Client: What chemical problem does this site on the Marininema copper chaperone pose for an antibody Fv?

Consultant: It mixes acidic side chains, which need polar partners once shielded from water, with a lysine, small nonpolar patches and a histidine near two cysteines. Nothing here is measured in a lab: structures and effects alike are computed.

Client: The target sequence is: MAITVLNVKGMSCDHCKASITGALEKISGVDKVTVDIDAGIAIVEHQETISDINILKEAIEEQGYDVEEG

The starting design is: VH: QVQLVQSGAEVKKPGSSVKVSCKASGYTSSLGKINWVRQAPGQGLEWMGRISSLFQEADYNGKFKGRVTITADKSTSTAYMELSSLRSEDTAVYYCARPRHPEGGLDYWGQGTLVTVSS VL: DIVMTQTPLSLPVTPGEPASISCRSSKSLVDEYGYTSLYWYLQKPGQSPQLLIYQASNRVSGVPDRFSGSGSGTDFTLKISRVEAEDVGVYYCAQRDETSVTFGGGTKVEIK

Folding the sequences together gives this model.
């Protein structure tokens, strides 16, 4: 199991949280998603078969949020 | 900033098909969720459908279901809209567009592609 | 299906005067989280549409503060406090749900 933390700009409400959570959960190999609106982060627990985190970024970006490179 | 650049104008005969392309470029070149909107001469905006390029899932306006196919090619950052069985009333400017903000409106629009259907 | 109704159809305005455009939806646009999926676009002559307002009242970056959106539920208004020549064009409201987008019929704003 691996954990990836993504910095997400533009989250302001529970609708944003639900949108991001739903998109990330559609990705095969994602086990758990935690979104912290106040901290501006998404915490993704996932299988190690997800070795390239760009798929996680793309899912968030497709919902219209910017993901900061850390 | 994302830029959406569409293919050029087309003149088509009734009963044929047209395929319009929409290429994303700029800072990220990500396609995101590409929407297609058309506007007949002197008329309002009409949403045709959209595609999630990541998940390859499309939603269609029921008015066009069966005649429109929306696809996306992530490797070329290009989305396509194909409208079949063209009729004269399909003469319109076809726009691609995508959101920037979550659950937001359509922030980025292509320049539009005029499709003229005439015999 | 959601019906979006705009009034007026045409709105001639004297430069420097206010303008107001109404948009009504056939059902509430507020979701379970309180989010309102109502948007305003301007299509200037010969141009692609541009987004002005999202979530009923939030201006897109770069949109002048003379534009303001208001309303909730099914009744929404776009106001221009002082119309300028560059504001002419057709204004559209739109809704977006999870599977569709619906535009209003448009309001043509023109200088008289």
């Amino acid at each position: 199991m691996a954990i990836t933390v993504l910095n997400v700009k533009g989250m302001s409400c529970d609708h944003c949280k639900a949108s991001i959570t739903g998109a990330l959960e559609k990705i095969s190999g994602v086990d758990k998603v935690t979104v912290d609106i106040d901290a501006g982060i998404a915490i993704v627990e996932h299988q190690e078969t997800i070795s390239d985190i760009n798929i996680l970024k793309e899912a968030i970006e497709e919902q219209g949020y910017d993901v900061e490179e850390g | 900033q994302v830029q959406l650049v569409q293919s050029g104008a087309e003149v088509k005969k009734p009963g044929s098909s047209v395929k319009v392309s929409c290429k994303a470029s700029g800072y990220t070149s990500s396609l995101g969720k590409i929407n297609w909107v058309r506007q007949a001469p002197g008329q309002g905006l009409e949403w045709m459908g959209r595609i999630s390029s990541l998940f390859q899932e499309a939603d269609y306006n029921g008015k066009f279901k069966g005649r429109v196919t929306i696809t996306a090619d992530k490797s070329t950052s290009t989305a396509y809209m194909e409208l079949s069985s063209l009729r004269s009333e399909d003469t319109a400017v076809y726009y691609c567009a995508r959101p920037r903000h979550p659950e937001g409106g359509l922030d980025y629009w292509g320049q539009g592609t005029l499709v003229t259907v005439s015999s | 299906d959601i019906v979006m109704t705009q009034t007026p159809l045409s709105l001639p305005v004297t430069p420097g005067e206010p303008a107001s455009i109404s948009c009504r939806s056939s059902k509430s646009l507020v979701d379970e989280y309180g989010y309102t999926s109502l948007y305003w676009y301007l299509q200037k002559p010969g141009q692609s549409p541009q987004l002005l307002i999202y979530q009923a009242s939030n201006r897109v970056s770069g949109v002048p503060d003379r534009f303001s959106g208001s309303g909730s539920g099914t009744d929404f208004t776009l106001k221009i406090s002082r119309v300028e020549a560059e504001d002419v064009g057709v204004y559209y409201c739109a809704q977006r749900d999870e599977t569709s987008v619906t535009f209003g019929g448009g309001t043509k704003v023109e200088i008289k």

How do they meet?

Consultant: H: and L: mark the binder's heavy and light chains, target residues have no prefix, and numbering is sequential along each chain. CDR-H2 gathers around Glu62, while CDR-L1 surrounds His15. Salt bridges join H:Glu57 to Lys26, H:Lys74 to Glu58 and H:Arg100 to Asp66. Each variant is compared with the working design, the best so far.

Client: Explain what H:Phe55 to Tyr does to binding.

Consultant: It is predicted to impair binding. In CDR-H2, the phenylalanine rests against Lys26 and Ile27. The tyrosine variant has no reliable placement, so I can only infer that a hydroxyl suits this largely nonpolar contact poorly. Phenylalanine stays.

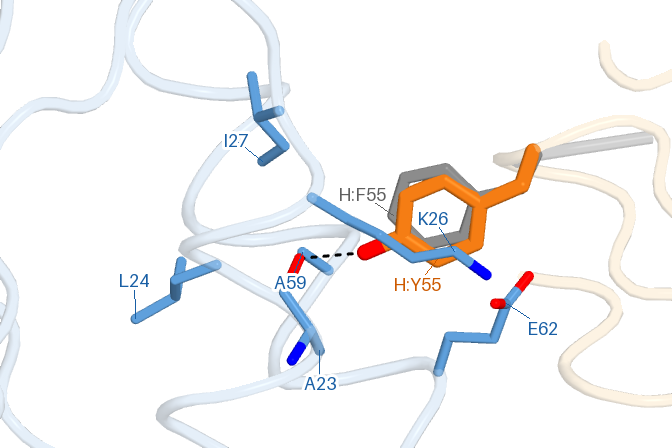
H:Phe55 to Tyr, with the old side chain gray, the new one orange and target residues, including Lys26 and Ile27, blue. Here and below, any dashes link polar atoms that lie close in one sampled model; a bond that most other predictions lack is treated as absent in the text.

Client: Identify the impact of H:Ser52 to Lys on binding strength.

Consultant: Predicted strength decreases. This CDR-H2 serine hydrogen-bonds to Glu62, and with lysine the arrangement of the complex is uncertain. A positive charge looks attractive beside glutamate, but the long side chain may overshoot a partner that serine already reaches.

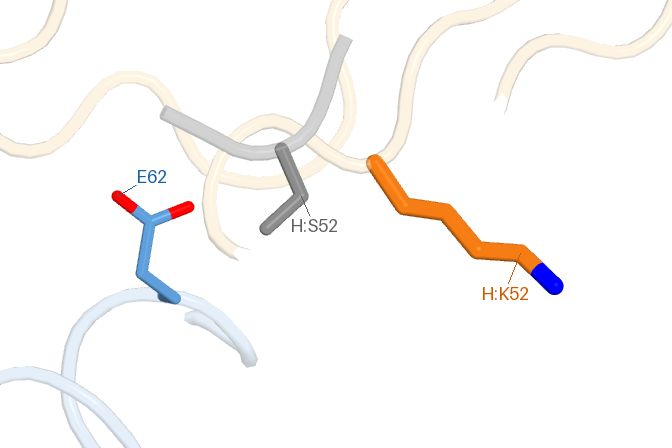
H:Ser52 to Lys, beside target Glu62.

Client: Could H:Ser52 to Val cost the binder some of its grip?

Consultant: Yes, the modelled grip loosens, and no dependable pose emerges. Valine is compact but lacks the hydroxyl that bonds to Glu62, which suggests that modest size alone is not enough. Serine stays.

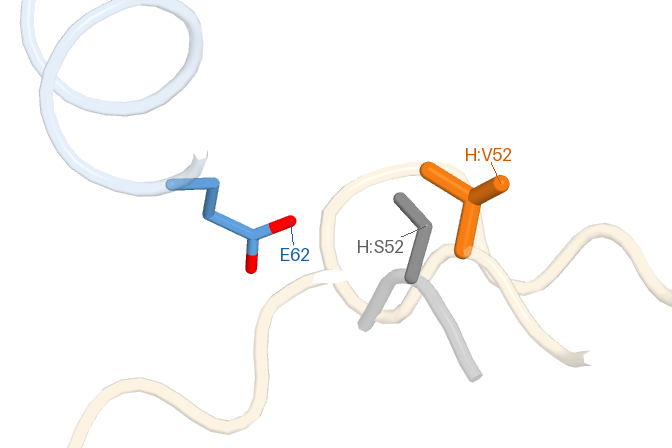
H:Ser52 to Val, beside target Glu62.

Client: Weaker or stronger: the binder with L:Asp31 to Glu?

Consultant: Weaker, by prediction. The aspartate in CDR-L1 hydrogen-bonds to His15, while the glutamate's contacts are unresolved. The charge is the same, so the extra methylene may carry the carboxylate out of position.

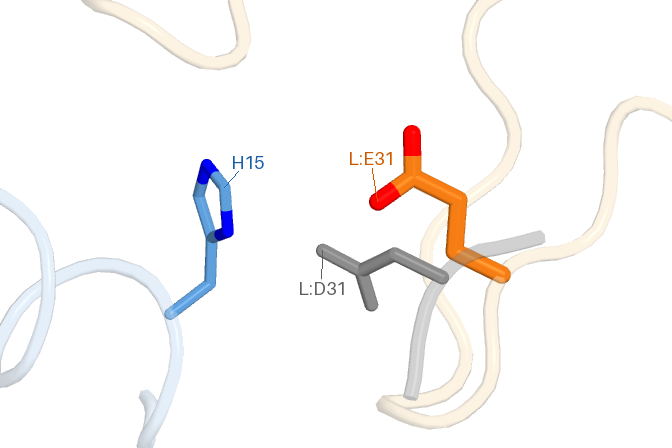
L:Asp31 to Glu, beside target His15.

Client: Does H:Glu103 to Phe reduce affinity for the target?

Consultant: No, computed affinity stays about the same. The CDR-H3 glutamate lies against His15. Phenylalanine touches that residue plus Cys13 and Cys16, and L:Tyr35 gains contact with Cys13. The wider contact brings no clear benefit, so the working design keeps glutamate.

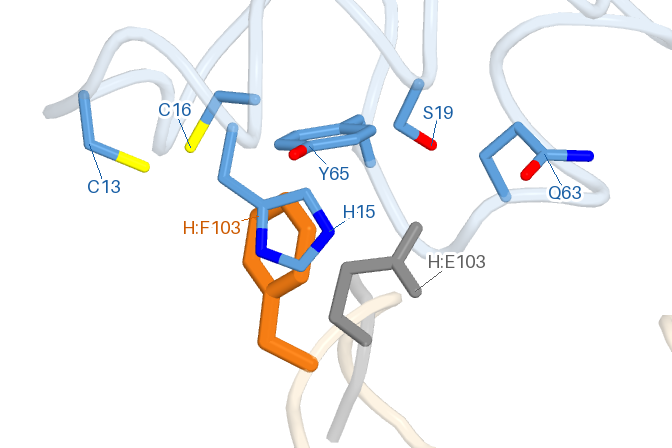
H:Glu103 to Phe, near target Cys13, His15 and Cys16.

Client: Is binding better after L:Asp31 to Ala, or not?

Consultant: It is predicted to be worse. Alanine cannot make aspartate's side-chain hydrogen bond to His15, and the variant cannot be placed with confidence. Taken with the glutamate result, this suggests that both the polar group and its reach matter. Aspartate stays.

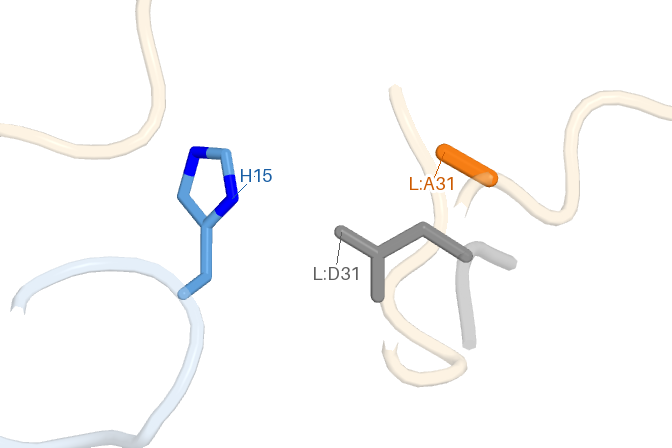
L:Asp31 to Ala, beside target His15.

Client: What does L:Val60 to Leu do to binding?

Consultant: It enhances predicted binding. Neither residue at this CDR-L2 position touches the target consistently, so the contacts do not explain the gain. L:Leu60 enters the working design.

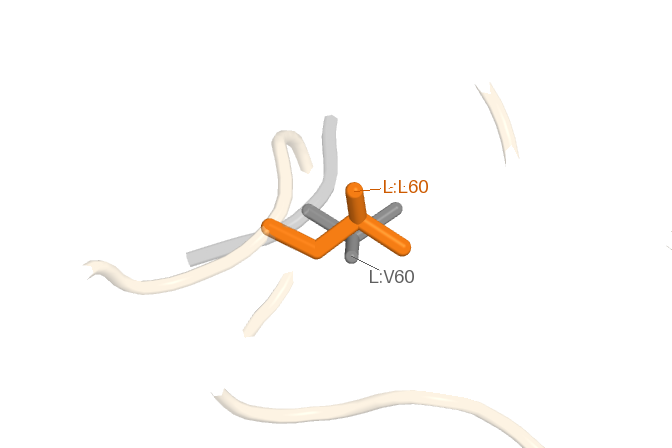
L:Val60 to Leu, with no target residue close enough to draw.

Client: What is the impact of H:Gly32 to Thr on binding strength?

Consultant: Computed strength decreases sharply. This CDR-H1 glycine only grazes Glu62, yet threonine leaves the pose unsettled. A branched side chain may crowd the interface, or the loop may need a backbone shape that glycine adopts more easily. Glycine stays.

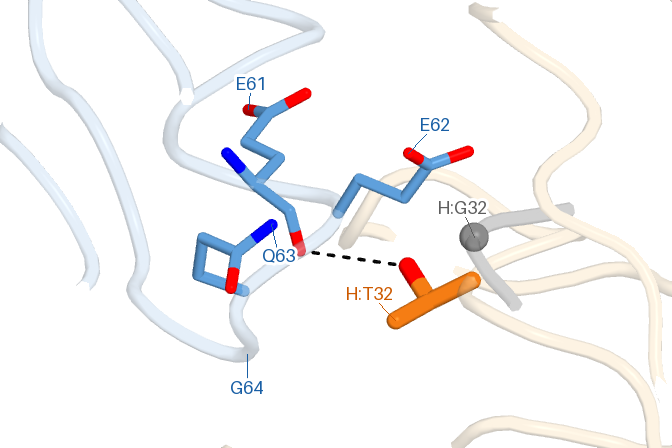
H:Gly32 to Thr, near target Glu61, Glu62, Gln63 and Gly64.

Client: Could L:Tyr33 to Lys cost the binder some grip?

Consultant: Yes, the predicted grip loosens greatly. The CDR-L1 tyrosine covers Asp14, His15 and Ala18 on a target helix, whereas lysine yields no trustworthy arrangement. A flexible, charged chain probably cannot replace that broad ring, even with an aspartate nearby.

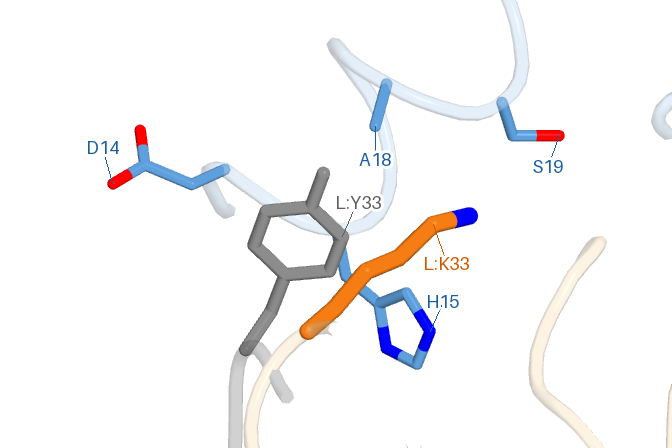
L:Tyr33 to Lys, near target Asp14, His15 and Ala18.

Client: Weaker or stronger with H:Pro102 to Gly?

Consultant: Stronger, as modelled. This CDR-H3 proline touches Tyr65 in the starting design but has no steady partner in the working design. Glycine forms a backbone-to-backbone hydrogen bond with Gly64. Its neighbour H:Glu103 gains one with Gln63, plus a hydrogen bond to Ser19. Proline restricts the backbone and lacks an amide hydrogen, so removing it plausibly lets the loop pair with the target's main chain. The mutation is carried forward.

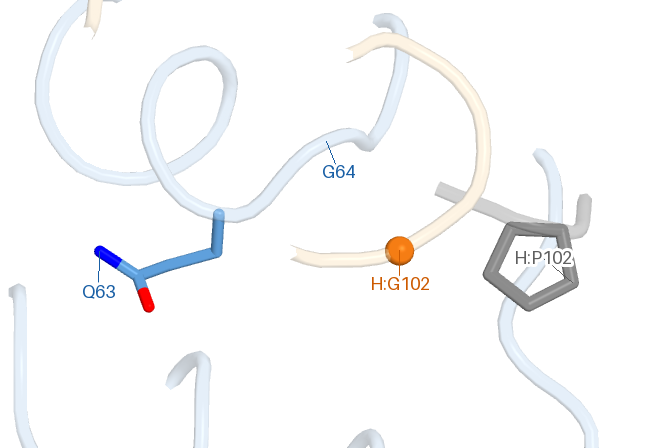
H:Pro102 to Gly near target Gln63 and Gly64, with the old binder laid onto the new pose.

Client: Does L:Tyr35 to His reduce affinity?

Consultant: Yes, it reduces expected affinity by a large margin. The tyrosine, in CDR-L1, leans on His15, and with histidine the binder's position becomes doubtful. The smaller, more polar ring may offer too little packing surface. Tyrosine stays.

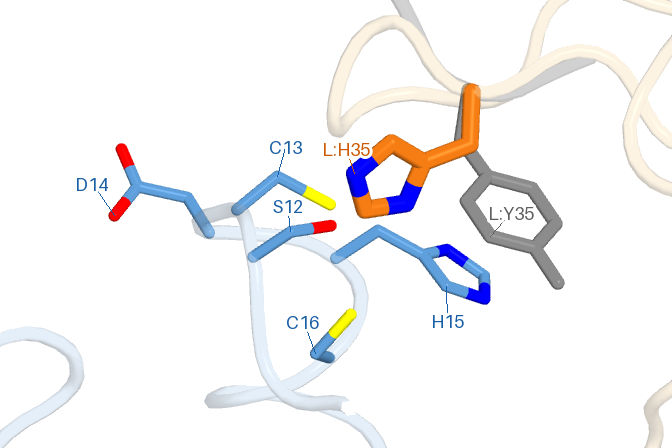
L:Tyr35 to His near target Cys13 and His15, with the variant laid onto the earlier design's pose.

Client: Is binding better after L:Arg96 to Gln, or not?

Consultant: Not better; the prediction is about unchanged. Neither residue at this CDR-L3 position holds a lasting target contact. H:Glu103 loses its backbone bond with Gln63, apparently at little cost. The working design keeps arginine.

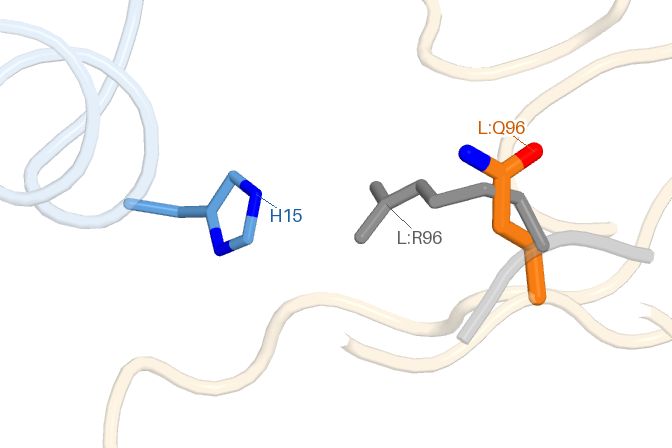
L:Arg96 to Gln, shown with target His15.

Client: Explain what H:Gly102 to Ser does to binding.

Consultant: It enhances modelled binding. Serine preserves the backbone bond with Gly64, and H:His101 gains a hydrogen bond to Asp66. H:Glu103 trades its bonds to Ser19 and Gln63 for a backbone bond with Gly64. Serine keeps the amide hydrogen that proline lacks but is less flexible than glycine, so it may steady the loop in this pairing. H:Ser102 joins the working design.

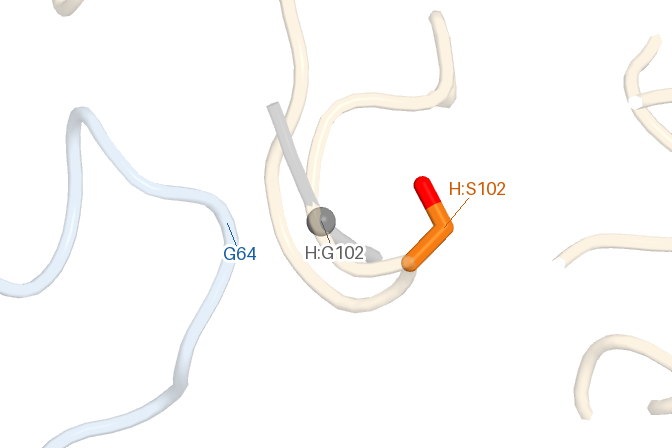
H:Gly102 to Ser near target Gly64, with the old binder laid onto the new pose.

Client: Identify the impact of H:Gly105 to Leu on binding strength.

Consultant: Predicted strength decreases. Neither residue engages the target steadily, but the bonds from H:His101 to Asp66 and from H:Glu103 to Gly64 disappear. Leucine probably acts indirectly, by reshaping CDR-H3. Glycine stays.

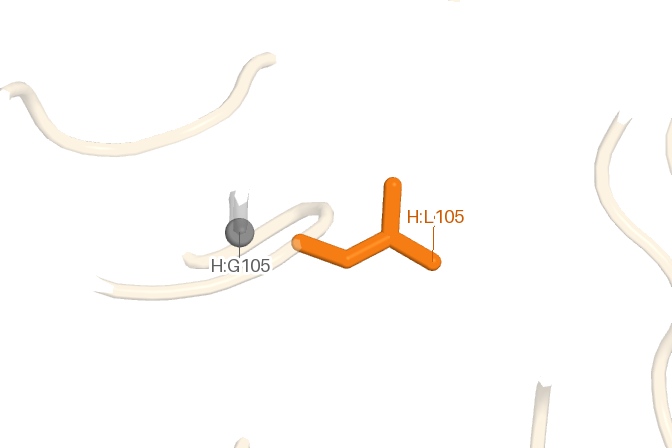
H:Gly105 to Leu, with no target residue close enough to draw.

Client: Could L:Tyr33 to Asn cost some grip on the target?

Consultant: Yes, the computed grip loosens. Asparagine still meets His15 but gives up tyrosine's contacts with Asp14 and Ala18. As with lysine, the likely shortfall is a ring wide enough to span that patch of helix. Tyrosine stays.

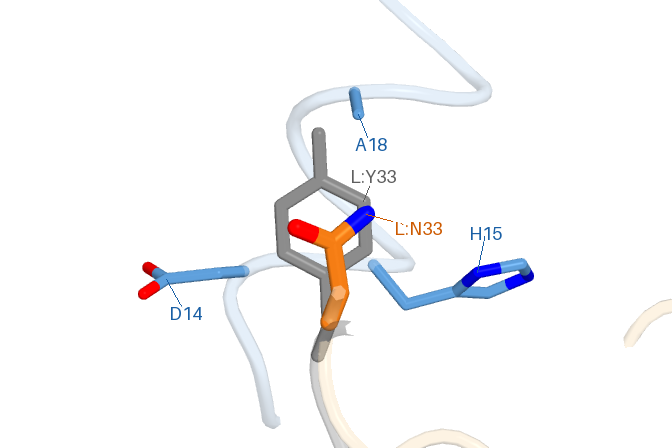
L:Tyr33 to Asn, near target Asp14, His15 and Ala18.

Client: Weaker or stronger: the binder with H:Ser52 to Arg?

Consultant: Much weaker, by prediction. Serine hydrogen-bonds to Glu62, whereas the arginine variant has no convincing placement. Together with lysine and valine, this points to a position that needs both small size and a hydrogen-bonding group. Serine stays.

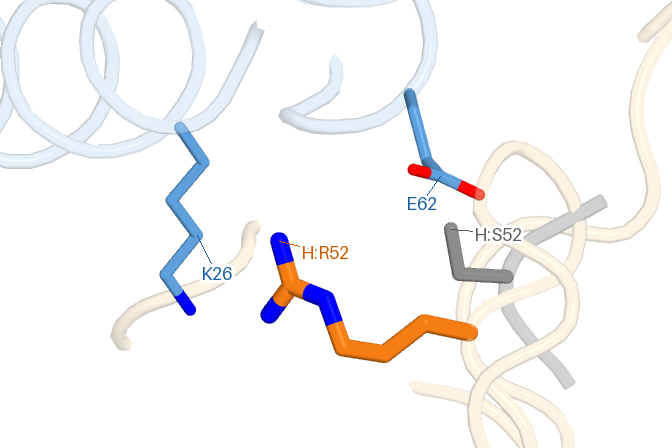
H:Ser52 to Arg, near target Lys26 and Glu62.

Client: Which design comes out best overall?

Consultant: The one carrying L:Val60 to Leu and H:Pro102 to Ser, the latter reached through glycine. It is predicted to bind far better than the start, although confidence in its modelled interface is moderate.

Its sequence is: VH: QVQLVQSGAEVKKPGSSVKVSCKASGYTSSLGKINWVRQAPGQGLEWMGRISSLFQEADYNGKFKGRVTITADKSTSTAYMELSSLRSEDTAVYYCARPRHSEGGLDYWGQGTLVTVSS VL: DIVMTQTPLSLPVTPGEPASISCRSSKSLVDEYGYTSLYWYLQKPGQSPQLLIYQASNRLSGVPDRFSGSGSGTDFTLKISRVEAEDVGVYYCAQRDETSVTFGGGTKVEIK

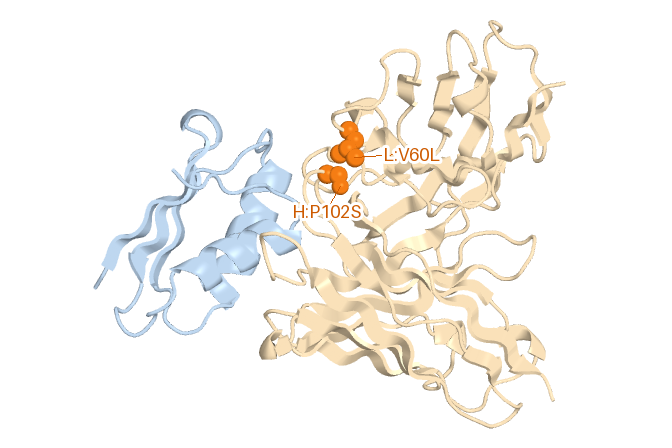
The whole final complex, with the target pale blue, the binder pale orange and the changed side chains, L:Leu60 and H:Ser102, as orange spheres.

Client: So what does this target want from a binder?

Consultant: Around Glu62, the predictions favor close hydrogen bonding from the small H:Ser52 and through backbone bonds involving H:Ser53 and H:Leu54. Nonpolar packing lies alongside, with H:Leu54 against Ile55, Glu58 and Ala59, and H:Phe55 against Lys26 and Ile27. The salt bridges from H:Glu57, H:Lys74 and H:Arg100 persist, though no variant tests them.

Around His15, they favor a short carboxylate at L:Asp31 and broad aromatic rings at L:Tyr33 and L:Tyr35. Along Gly64 to Asp66, they favor a CDR-H3 able to pair backbone with backbone, best with H:Ser102 among the residues tried. L:Leu60 is also preferred, for no visible reason.

They argue against adding long positive side chains at H:Ser52 or L:Tyr33 merely because acids are near, adding a hydroxyl to H:Phe55, lengthening or trimming L:Asp31, or shrinking the CDR-L1 tyrosines. They also disfavor bulk at H:Gly32 and H:Gly105, which appear to matter despite having little or no contact with the target.